Researcher: An arginine on a target loop stands out at this site, with side chains from both chains of an antibody Fv gathered around it. The target is an EF-Tu/IF-2/RF-3 family GTPase from Gammaproteobacteria, possibly just one domain.

Target sequence: IPEPERAIDKPFLMPVEDVFSISGRGTVVTGRIERGVIKVGDEIEIVGIRPVQKTTVTGVEMFRKLLDQGQAGDNAGLLLRGTKLD

Starting Fv: VH: QVQLQETGGGLVQPGGSMKISCVTSGFLFKNLTSSWVRQSPGKGLEWVAEILIKLQGYTTYYAPSVKGRFTVSRDDSQNMVYLQMNNLRAEDTGIYYCAQYPLFSRGMEYWGQGTTVTVSS VL: DIVLTQTPLTLPVSPGQRATISCRASQSLLYNSYNALNWYQQKPGQPPKLLVHAASNLESGVPARFSGSGSGTDFTLTIHPVEPEDFATYYCQQSLDYPWTFGGGTKLEIK

The two are predicted to dock like this:
């Protein structure tokens, strides 16, 4: 019986539910991670705006815990390096 | 720019109930964890309760000294946080501050001016 | 509960001098590479003001004469040089485990 592909084995995707800035720290995006794994230090693409932006994840937080990574099924905040999203 | 204002304090008898409120200006409120911190005259600060954001299921936490008697809640559509205080005791007397912070911060970045609750006969 | 012990209770200093305030935790506040220890300033009749988060990170708008240091169980807030507006009470606070707890405070007084 073939094993089904698990959501964590797929490329990272998190639909963004909210965006806000923290003075002196960067931009936070929140949402539920649908696929893959995200780690502090990873580069991600922000899709659905023009131009497509790349940035580095500098923090992962879920349920009051600062973590070095998040995965499919998690409700997470991601701290992003760079300018405020429009 | 986040500004907080507490209301609803006053005099209440032991065993009584009181509800205090905090209004937050700005759209950032829905992404701020909101805490209540109290301070009695001549004493330091005591964290009382907090309510997390929608992403975190609006989960609530309470100090042992108030658990079972106090209930924290929020209304993101009105930018309001509430603290329902039941079975009040003299030791609950103090200035109650609304204090809030975003994800990735554990320090309380935004504070109101406080509202005074006095529990006395 | 995590107990935070601040020393000294009262710290007389003259403007221009260095003030050093200590906070000791009853258990390590280190979580991964993050120290869950914050510092607040409070002046009479005002709410606390966050100065430092995560032991050493100054909040936006806080003068560079403030610095936080330490890790694990021993933390320090340093003010150098002390300015007249710095006379206030300073609190440490841990955000590692519920309930969040504060130190007893250190009152910085003019000498």
């Amino acid at each position: 019986i073939p094993e089904p592909e698990r959501a964590i084995d797929k490329p990272f995707l998190m639909p963004v539910e909210d965006v806000f800035s923290i003075s002196g720290r960067g931009t936070v995006v929140t949402g539920r991670i649908e696929r893959g794994v995200i780690k502090v230090g990873d580069e991600i693409e922000i899709v659905g705006i023009r131009p497509v932006q790349k940035t580095t994840v500098t923090g992962v937080e879920m349920f009051r815990k600062l973590l070095d990574q998040g995965q499919a099924g998690d409700n997470a905040g991601l701290l992003l390096r760079g300018t405020k999203l429009d | 720019q986040v500004q907080l204002q507490e209301t609803g304090g006053g005099l209440v008898q032991p065993g009584g109930s009181m509800k205090i409120s905090c209004v937050t200006s700005g759209f950032l409120f829905k992404n701020l964890t909101s805490s209540w911190v109290r301070q009695s005259p001549g004493k330091g600060l005591e964290w009382v309760a907090e309510i997390l954001i929608k992403l975190q299921g609006y989960t609530t936490y309470y100090a042992p000294s108030v658990k079972g008697r106090f209930t924290v809640s929020r209304d993101d559509s009105q930018n309001m946080v509430y603290l329902q205080m039941n079975n009040l005791r003299a030791e609950d007397t103090g200035i109650y501050y609304c204090a809030q912070y975003p994800l990735f911060s554990r320090g309380m970045e935004y504070w109101g001016q406080g509202t005074t609750v006095t529990v006395s006969s | 509960d995590i107990v935070l012990t601040q020393t000294p209770l009262t710290l007389p200093v003259s403007p221009g001098q260095r003030a050093t305030i200590s906070c000791r935790a009853s258990q390590s506040l280190l979580y991964n590479s993050y120290n869950a220890l914050n510092w607040y300033q409070q002046k009479p009749g005002q709410p606390p003001k966050l100065l430092v988060h995560a032991a050493s990170n100054l909040e936006s708008g806080v003068p560079a004469r403030f610095s936080g240091s330490g890790s694990g169980t021993d933390f320090t807030l340093t003010i150098h040089p002390v300015e007249p507006e710095d006379f206030a009470t300073y609190y440490c606070q841990q955000s590692l485990d519920y309930p969040w707890t504060f130190g007893g405070g250190t009152k910085l007084e003019i000498k």

Modeller: That arginine is R64, numbering each chain sequentially, without an antibody scheme. Every structure and change in binding here comes from a computer model judging predicted interfaces, and none is measured.

Researcher: The first trial is VL S60T, at a CDR-L2 serine that grazes target S23. What happens?

Modeller: Predicted affinity is about the same. Threonine only brushes target G24, so the position seems peripheral. Serine stays.

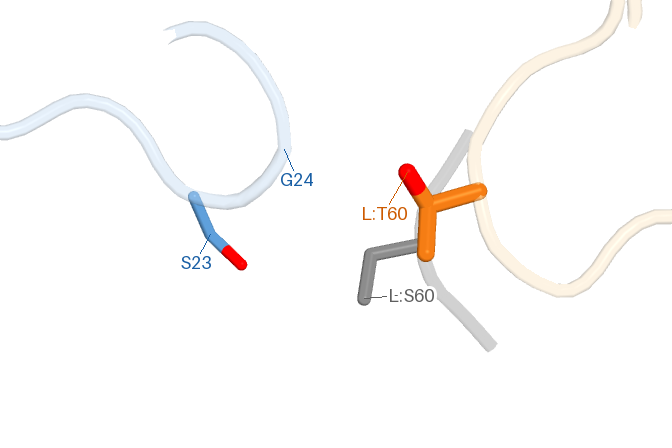
VL S60T beside target S23 and G24, with the old side chain gray, the new one orange and target residues blue. Here and below, any dashes link polar atoms that lie close in one sampled model; some don't hold up in repeat predictions, and the text doesn't count them.

Researcher: What about VH F104L? This CDR-H3 phenylalanine nestles among target V28, G59 to E61, L66 and G77 to L79, with backbone hydrogen bonds to R25 and E61.

Modeller: The edit is predicted to be harmful and is dropped. No reliable pose emerges, but leucine may be too small for this largely nonpolar pocket.

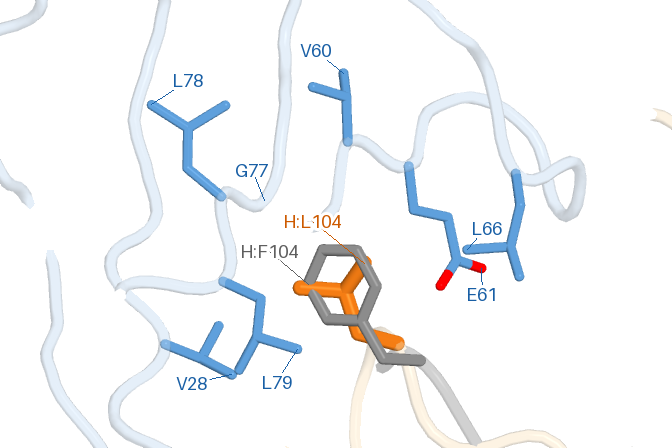
VH F104L among target V28, V60, E61, L66 and G77 to L79.

Researcher: And VL Y31F, where the CDR-L1 tyrosine rests against target K65?

Modeller: Predicted affinity is lower, so tyrosine stays. The hydroxyl seems to matter, but the original contact doesn't explain why, and the new pose is uncertain.

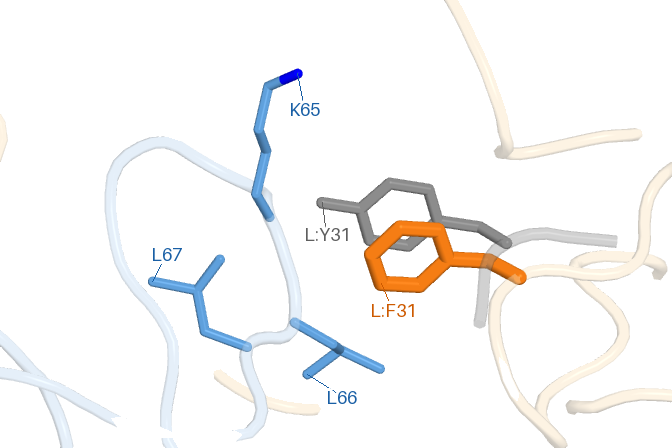
VL Y31F near target K65, L66 and L67.

Researcher: VH R106L changes a CDR-H3 arginine that forms a salt bridge with target E61. It also hydrogen-bonds to the backbone of target R64 and lies against that residue, close to its positive charge.

Modeller: This is predicted to be helpful and gives the best design so far. Leucine meets target L66, and VL L96 gains a backbone hydrogen bond to target K65. Relief from charge repulsion, together with these contacts, probably outweighs the lost salt bridge.

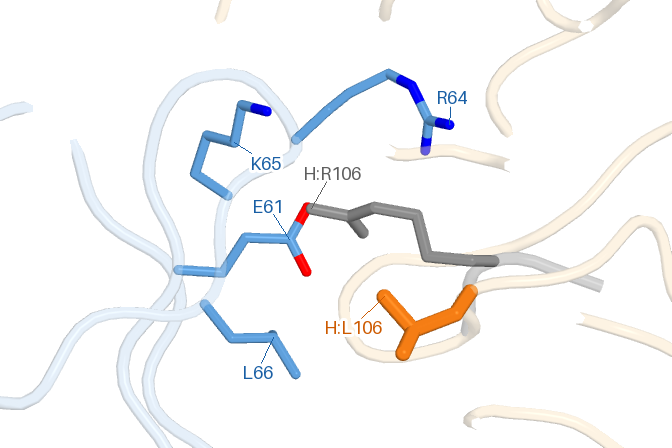
VH R106L with target E61, R64, K65 and L66.

Researcher: In that design, VL Y34 of CDR-L1 leans on target L66 and hydrogen-bonds to its backbone. How does VL Y34V fare?

Modeller: Predicted affinity is far lower, and the edit is discarded. There is no dependable structure, but a short valine would lose the hydrogen bond and probably much of the packing.

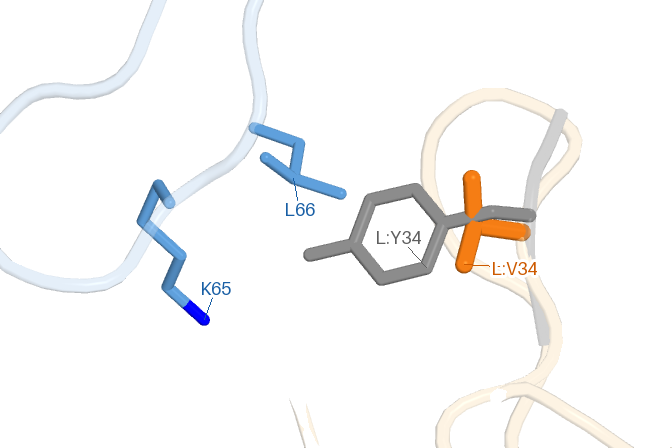
VL Y34V beside target K65 and L66.

Researcher: VL Y31A returns to the tyrosine lying against target K65. What does alanine do?

Modeller: It is predicted to be harmful, with an unresolved pose. Neither alanine nor phenylalanine substitutes here, which suggests that the whole tyrosine is useful. It stays.

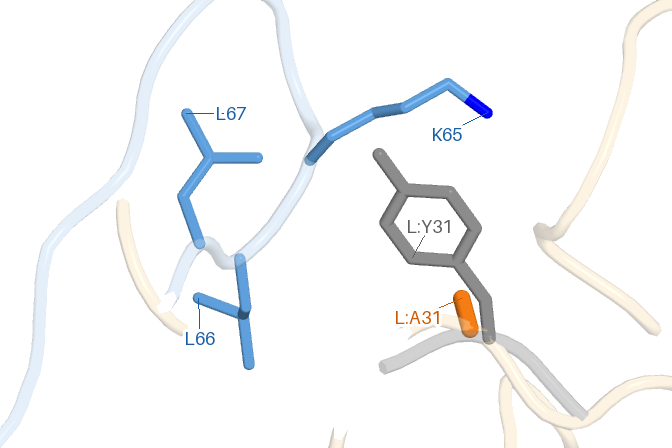
VL Y31A near target K65, L66 and L67.

Researcher: And VL Y34F, at the tyrosine that touches target L66 and bonds to its backbone?

Modeller: Predicted affinity is much lower, so tyrosine is retained. The pose is uncertain, but since only the hydroxyl is removed, its hydrogen bond looks important in this design.

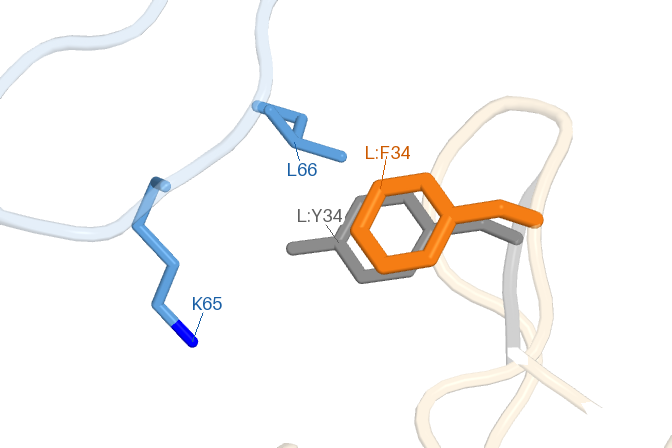
VL Y34F beside target K65 and L66.

Researcher: VL A36Y changes a CDR-L1 alanine that has no consistent contact with the target.

Modeller: Predicted affinity is higher, and the edit joins VH R106L in the best design so far. Tyrosine lies against target K65 and hydrogen-bonds to the L66 backbone. Its length apparently spans a gap that alanine cannot.

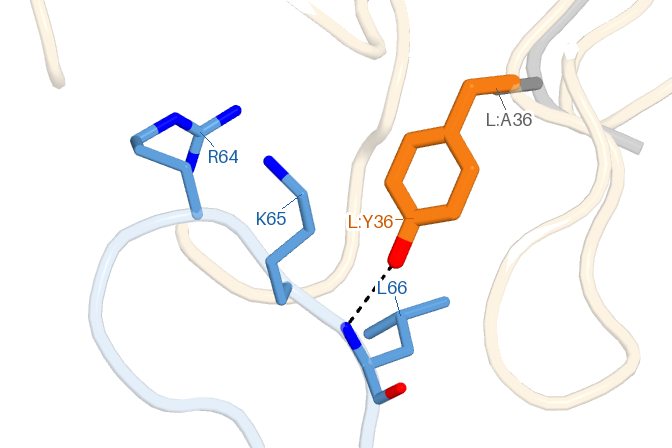
VL A36Y with target R64, K65 and L66.

Researcher: What of VH T33V, where the CDR-H1 threonine just brushes target R64?

Modeller: It is predicted to be harmless, with no gain, and is not kept. The similarly shaped valine makes the same glancing contact, so the hydroxyl probably adds little.

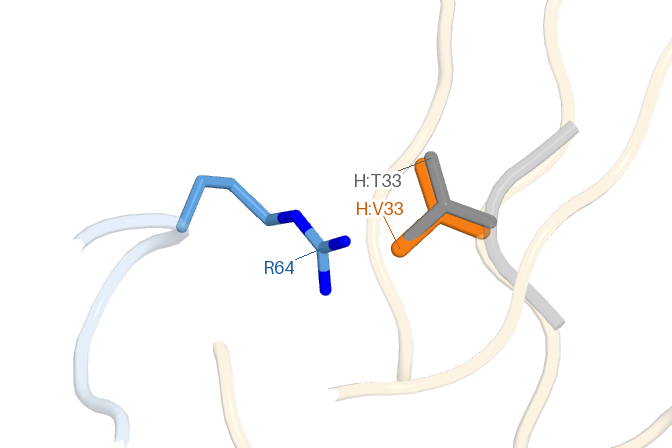
VH T33V near target R64.

Researcher: VL N32I replaces a CDR-L1 asparagine that hydrogen-bonds to the backbone of target L66.

Modeller: Predicted affinity hardly moves, and asparagine stays. Isoleucine settles against target L67 instead, perhaps trading the bond for a nonpolar contact of similar worth.

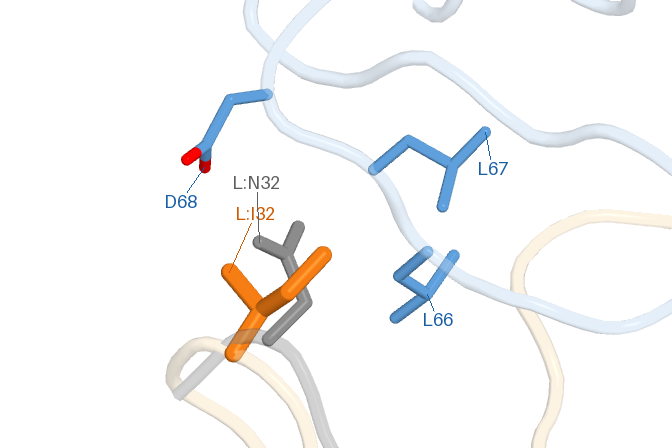
VL N32I with target L66, L67 and D68.

Researcher: How about VH Q56Y, at a CDR-H2 glutamine resting on target F63?

Modeller: That edit is predicted to be helpful and enters the best design so far. Tyrosine packs against target M62 and F63, and hydrogen-bonds to the E61 side chain and the backbones of E61 and F63. A broad ring with a polar tip likely suits this mixed surface.

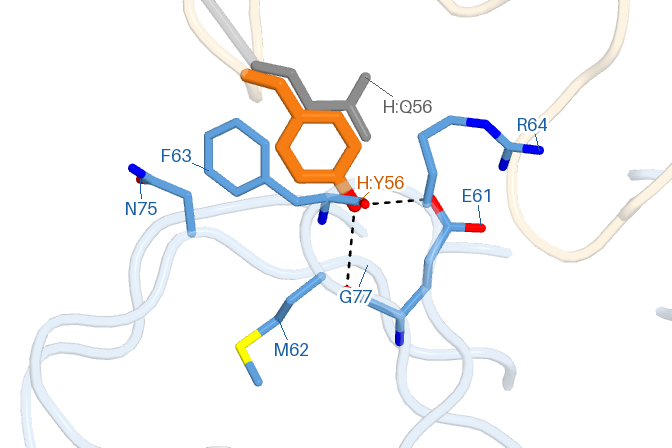
VH Q56Y among target E61 to R64, N75 and G77.

Researcher: Nearby in CDR-H2, VH L52 now touches target F63 and R64. What does VH L52K do?

Modeller: It is predicted to be very harmful, so leucine remains. Lysine loses that packing and puts a positive charge near target R64. Repulsion is a likely cause, consistent with the result at VH 106.

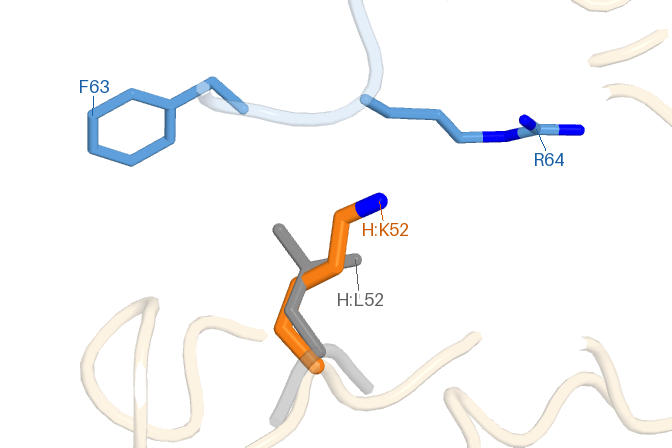
VH L52K beside target F63 and R64.

Researcher: In the best design so far, VL Y34 contacts target L66 without a hydrogen bond. What happens with VL Y34W?

Modeller: Predicted affinity is essentially unchanged, and the edit is left out. Tryptophan also rests on target L66, so there seems to be room for a larger ring.

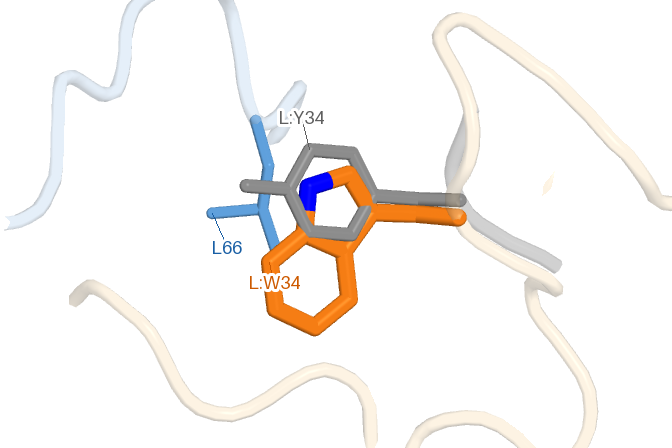
VL Y34W against target L66.

Researcher: And VL Y34F in this same design, starting from that contact with target L66?

Modeller: This time it is predicted to be harmless, though it is not adopted. Phenylalanine preserves the packing. The earlier, large loss comes in a design lacking VL A36Y and VH Q56Y. Plausibly VL Y36, by bonding to the target L66 backbone, makes the VL Y34 hydroxyl dispensable, but no trial separates the two intervening edits.

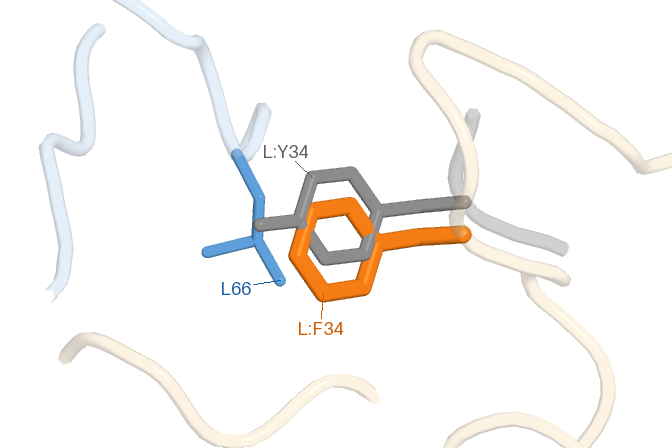
VL Y34F against target L66.

Researcher: VH F104M revisits the phenylalanine in the pocket lined by target V28, V60, L66, L78 and L79.

Modeller: Predicted affinity is lower with methionine, and phenylalanine stays. The backbone bonds to target R25 and E61 survive, but contact with V28 and L66 is lost. Taken with the leucine result, this suggests the pocket needs the breadth of a ring.

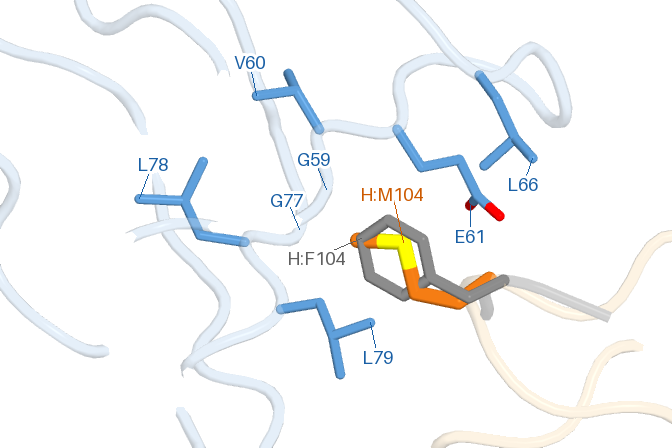
VH F104M among target G59 to E61, L66 and G77 to L79.

Researcher: What about VH Y56W? The tyrosine touches target M62 and F63 and hydrogen-bonds to E61 and F63.

Modeller: Predicted affinity stays level, so tyrosine is kept. Tryptophan covers target E61 to R64 and N75, bonding to the N75 backbone. Target R64 gains a salt bridge with VH E50 and contact with VL W100 but loses a backbone bond with VH S105, while VH L52 leaves target F63. These shifts may cancel out.

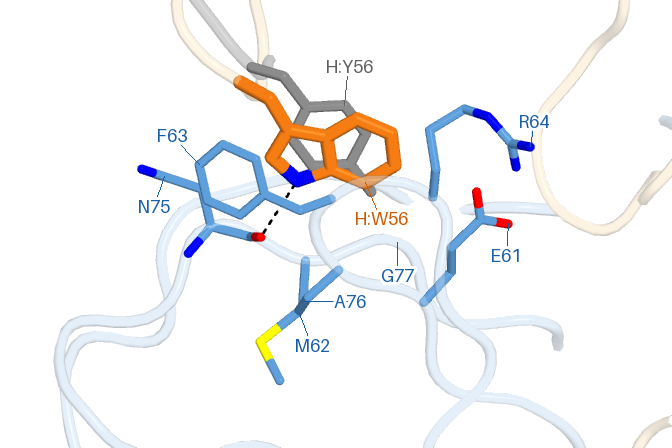
VH Y56W among target E61 to R64 and N75 to G77.

Researcher: And VL Y98F, at a CDR-L3 tyrosine that now only skims target R64?

Modeller: It is predicted to be harmless but no improvement, and is not carried forward. Phenylalanine makes no lasting contact, while target R64 gains packing from VL W100 and loses its bond with VH S105. The hydroxyl appears to matter little here.

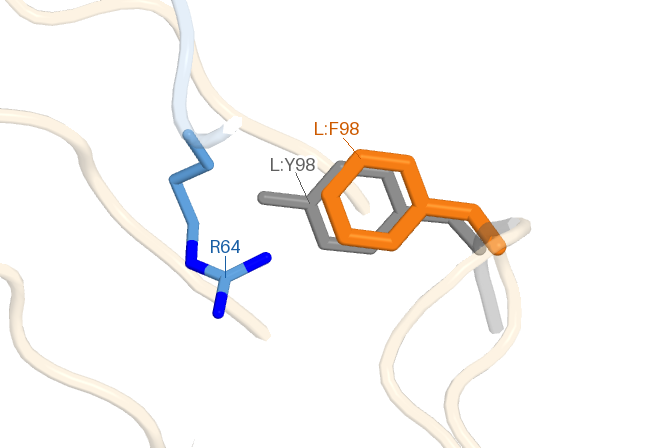
VL Y98F near target R64.

Researcher: Which design is best overall?

Modeller: The one with VH Q56Y/R106L and VL A36Y. Its predicted affinity is far higher than the starting design's, with moderate confidence in the modelled interface.

Final Fv: VH: QVQLQETGGGLVQPGGSMKISCVTSGFLFKNLTSSWVRQSPGKGLEWVAEILIKLYGYTTYYAPSVKGRFTVSRDDSQNMVYLQMNNLRAEDTGIYYCAQYPLFSLGMEYWGQGTTVTVSS VL: DIVLTQTPLTLPVSPGQRATISCRASQSLLYNSYNYLNWYQQKPGQPPKLLVHAASNLESGVPARFSGSGSGTDFTLTIHPVEPEDFATYYCQQSLDYPWTFGGGTKLEIK

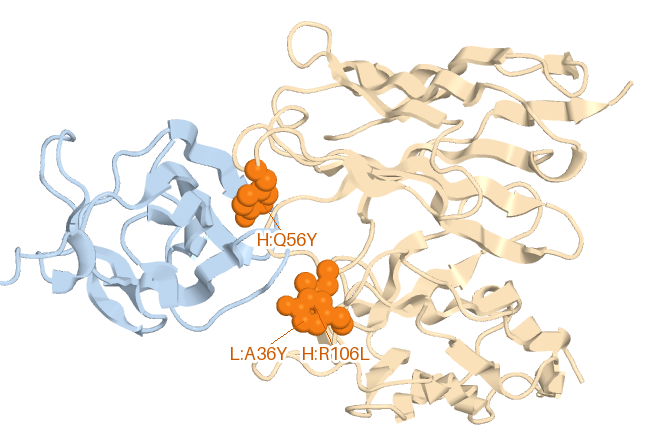
The final complex, with the target pale blue, the binder pale orange, and the side chains of VH Q56Y/R106L and VL A36Y as orange spheres.

Researcher: So what does this target want from a binder?

Modeller: The predictions favor phenylalanine at VH 104 to fill the nonpolar pocket, tyrosine or tryptophan at VH 56 over target E61 to F63, and uncharged leucines at VH 52 and 106 beside the R64 loop. Along target K65 and L66, they favor tyrosines at VL 31 and 36 and an aromatic ring at VL 34. Salt bridges from VH K30 to target D18, and from VH E109 and VL E59 to target R25, also feature, though no edit tests them.

The predictions argue against positive charge near target R64, smaller nonaromatic side chains at VH 104 or VL 34, and trimming VL Y31. They also disfavor removing the VL Y34 hydroxyl while it bonds to the target L66 backbone.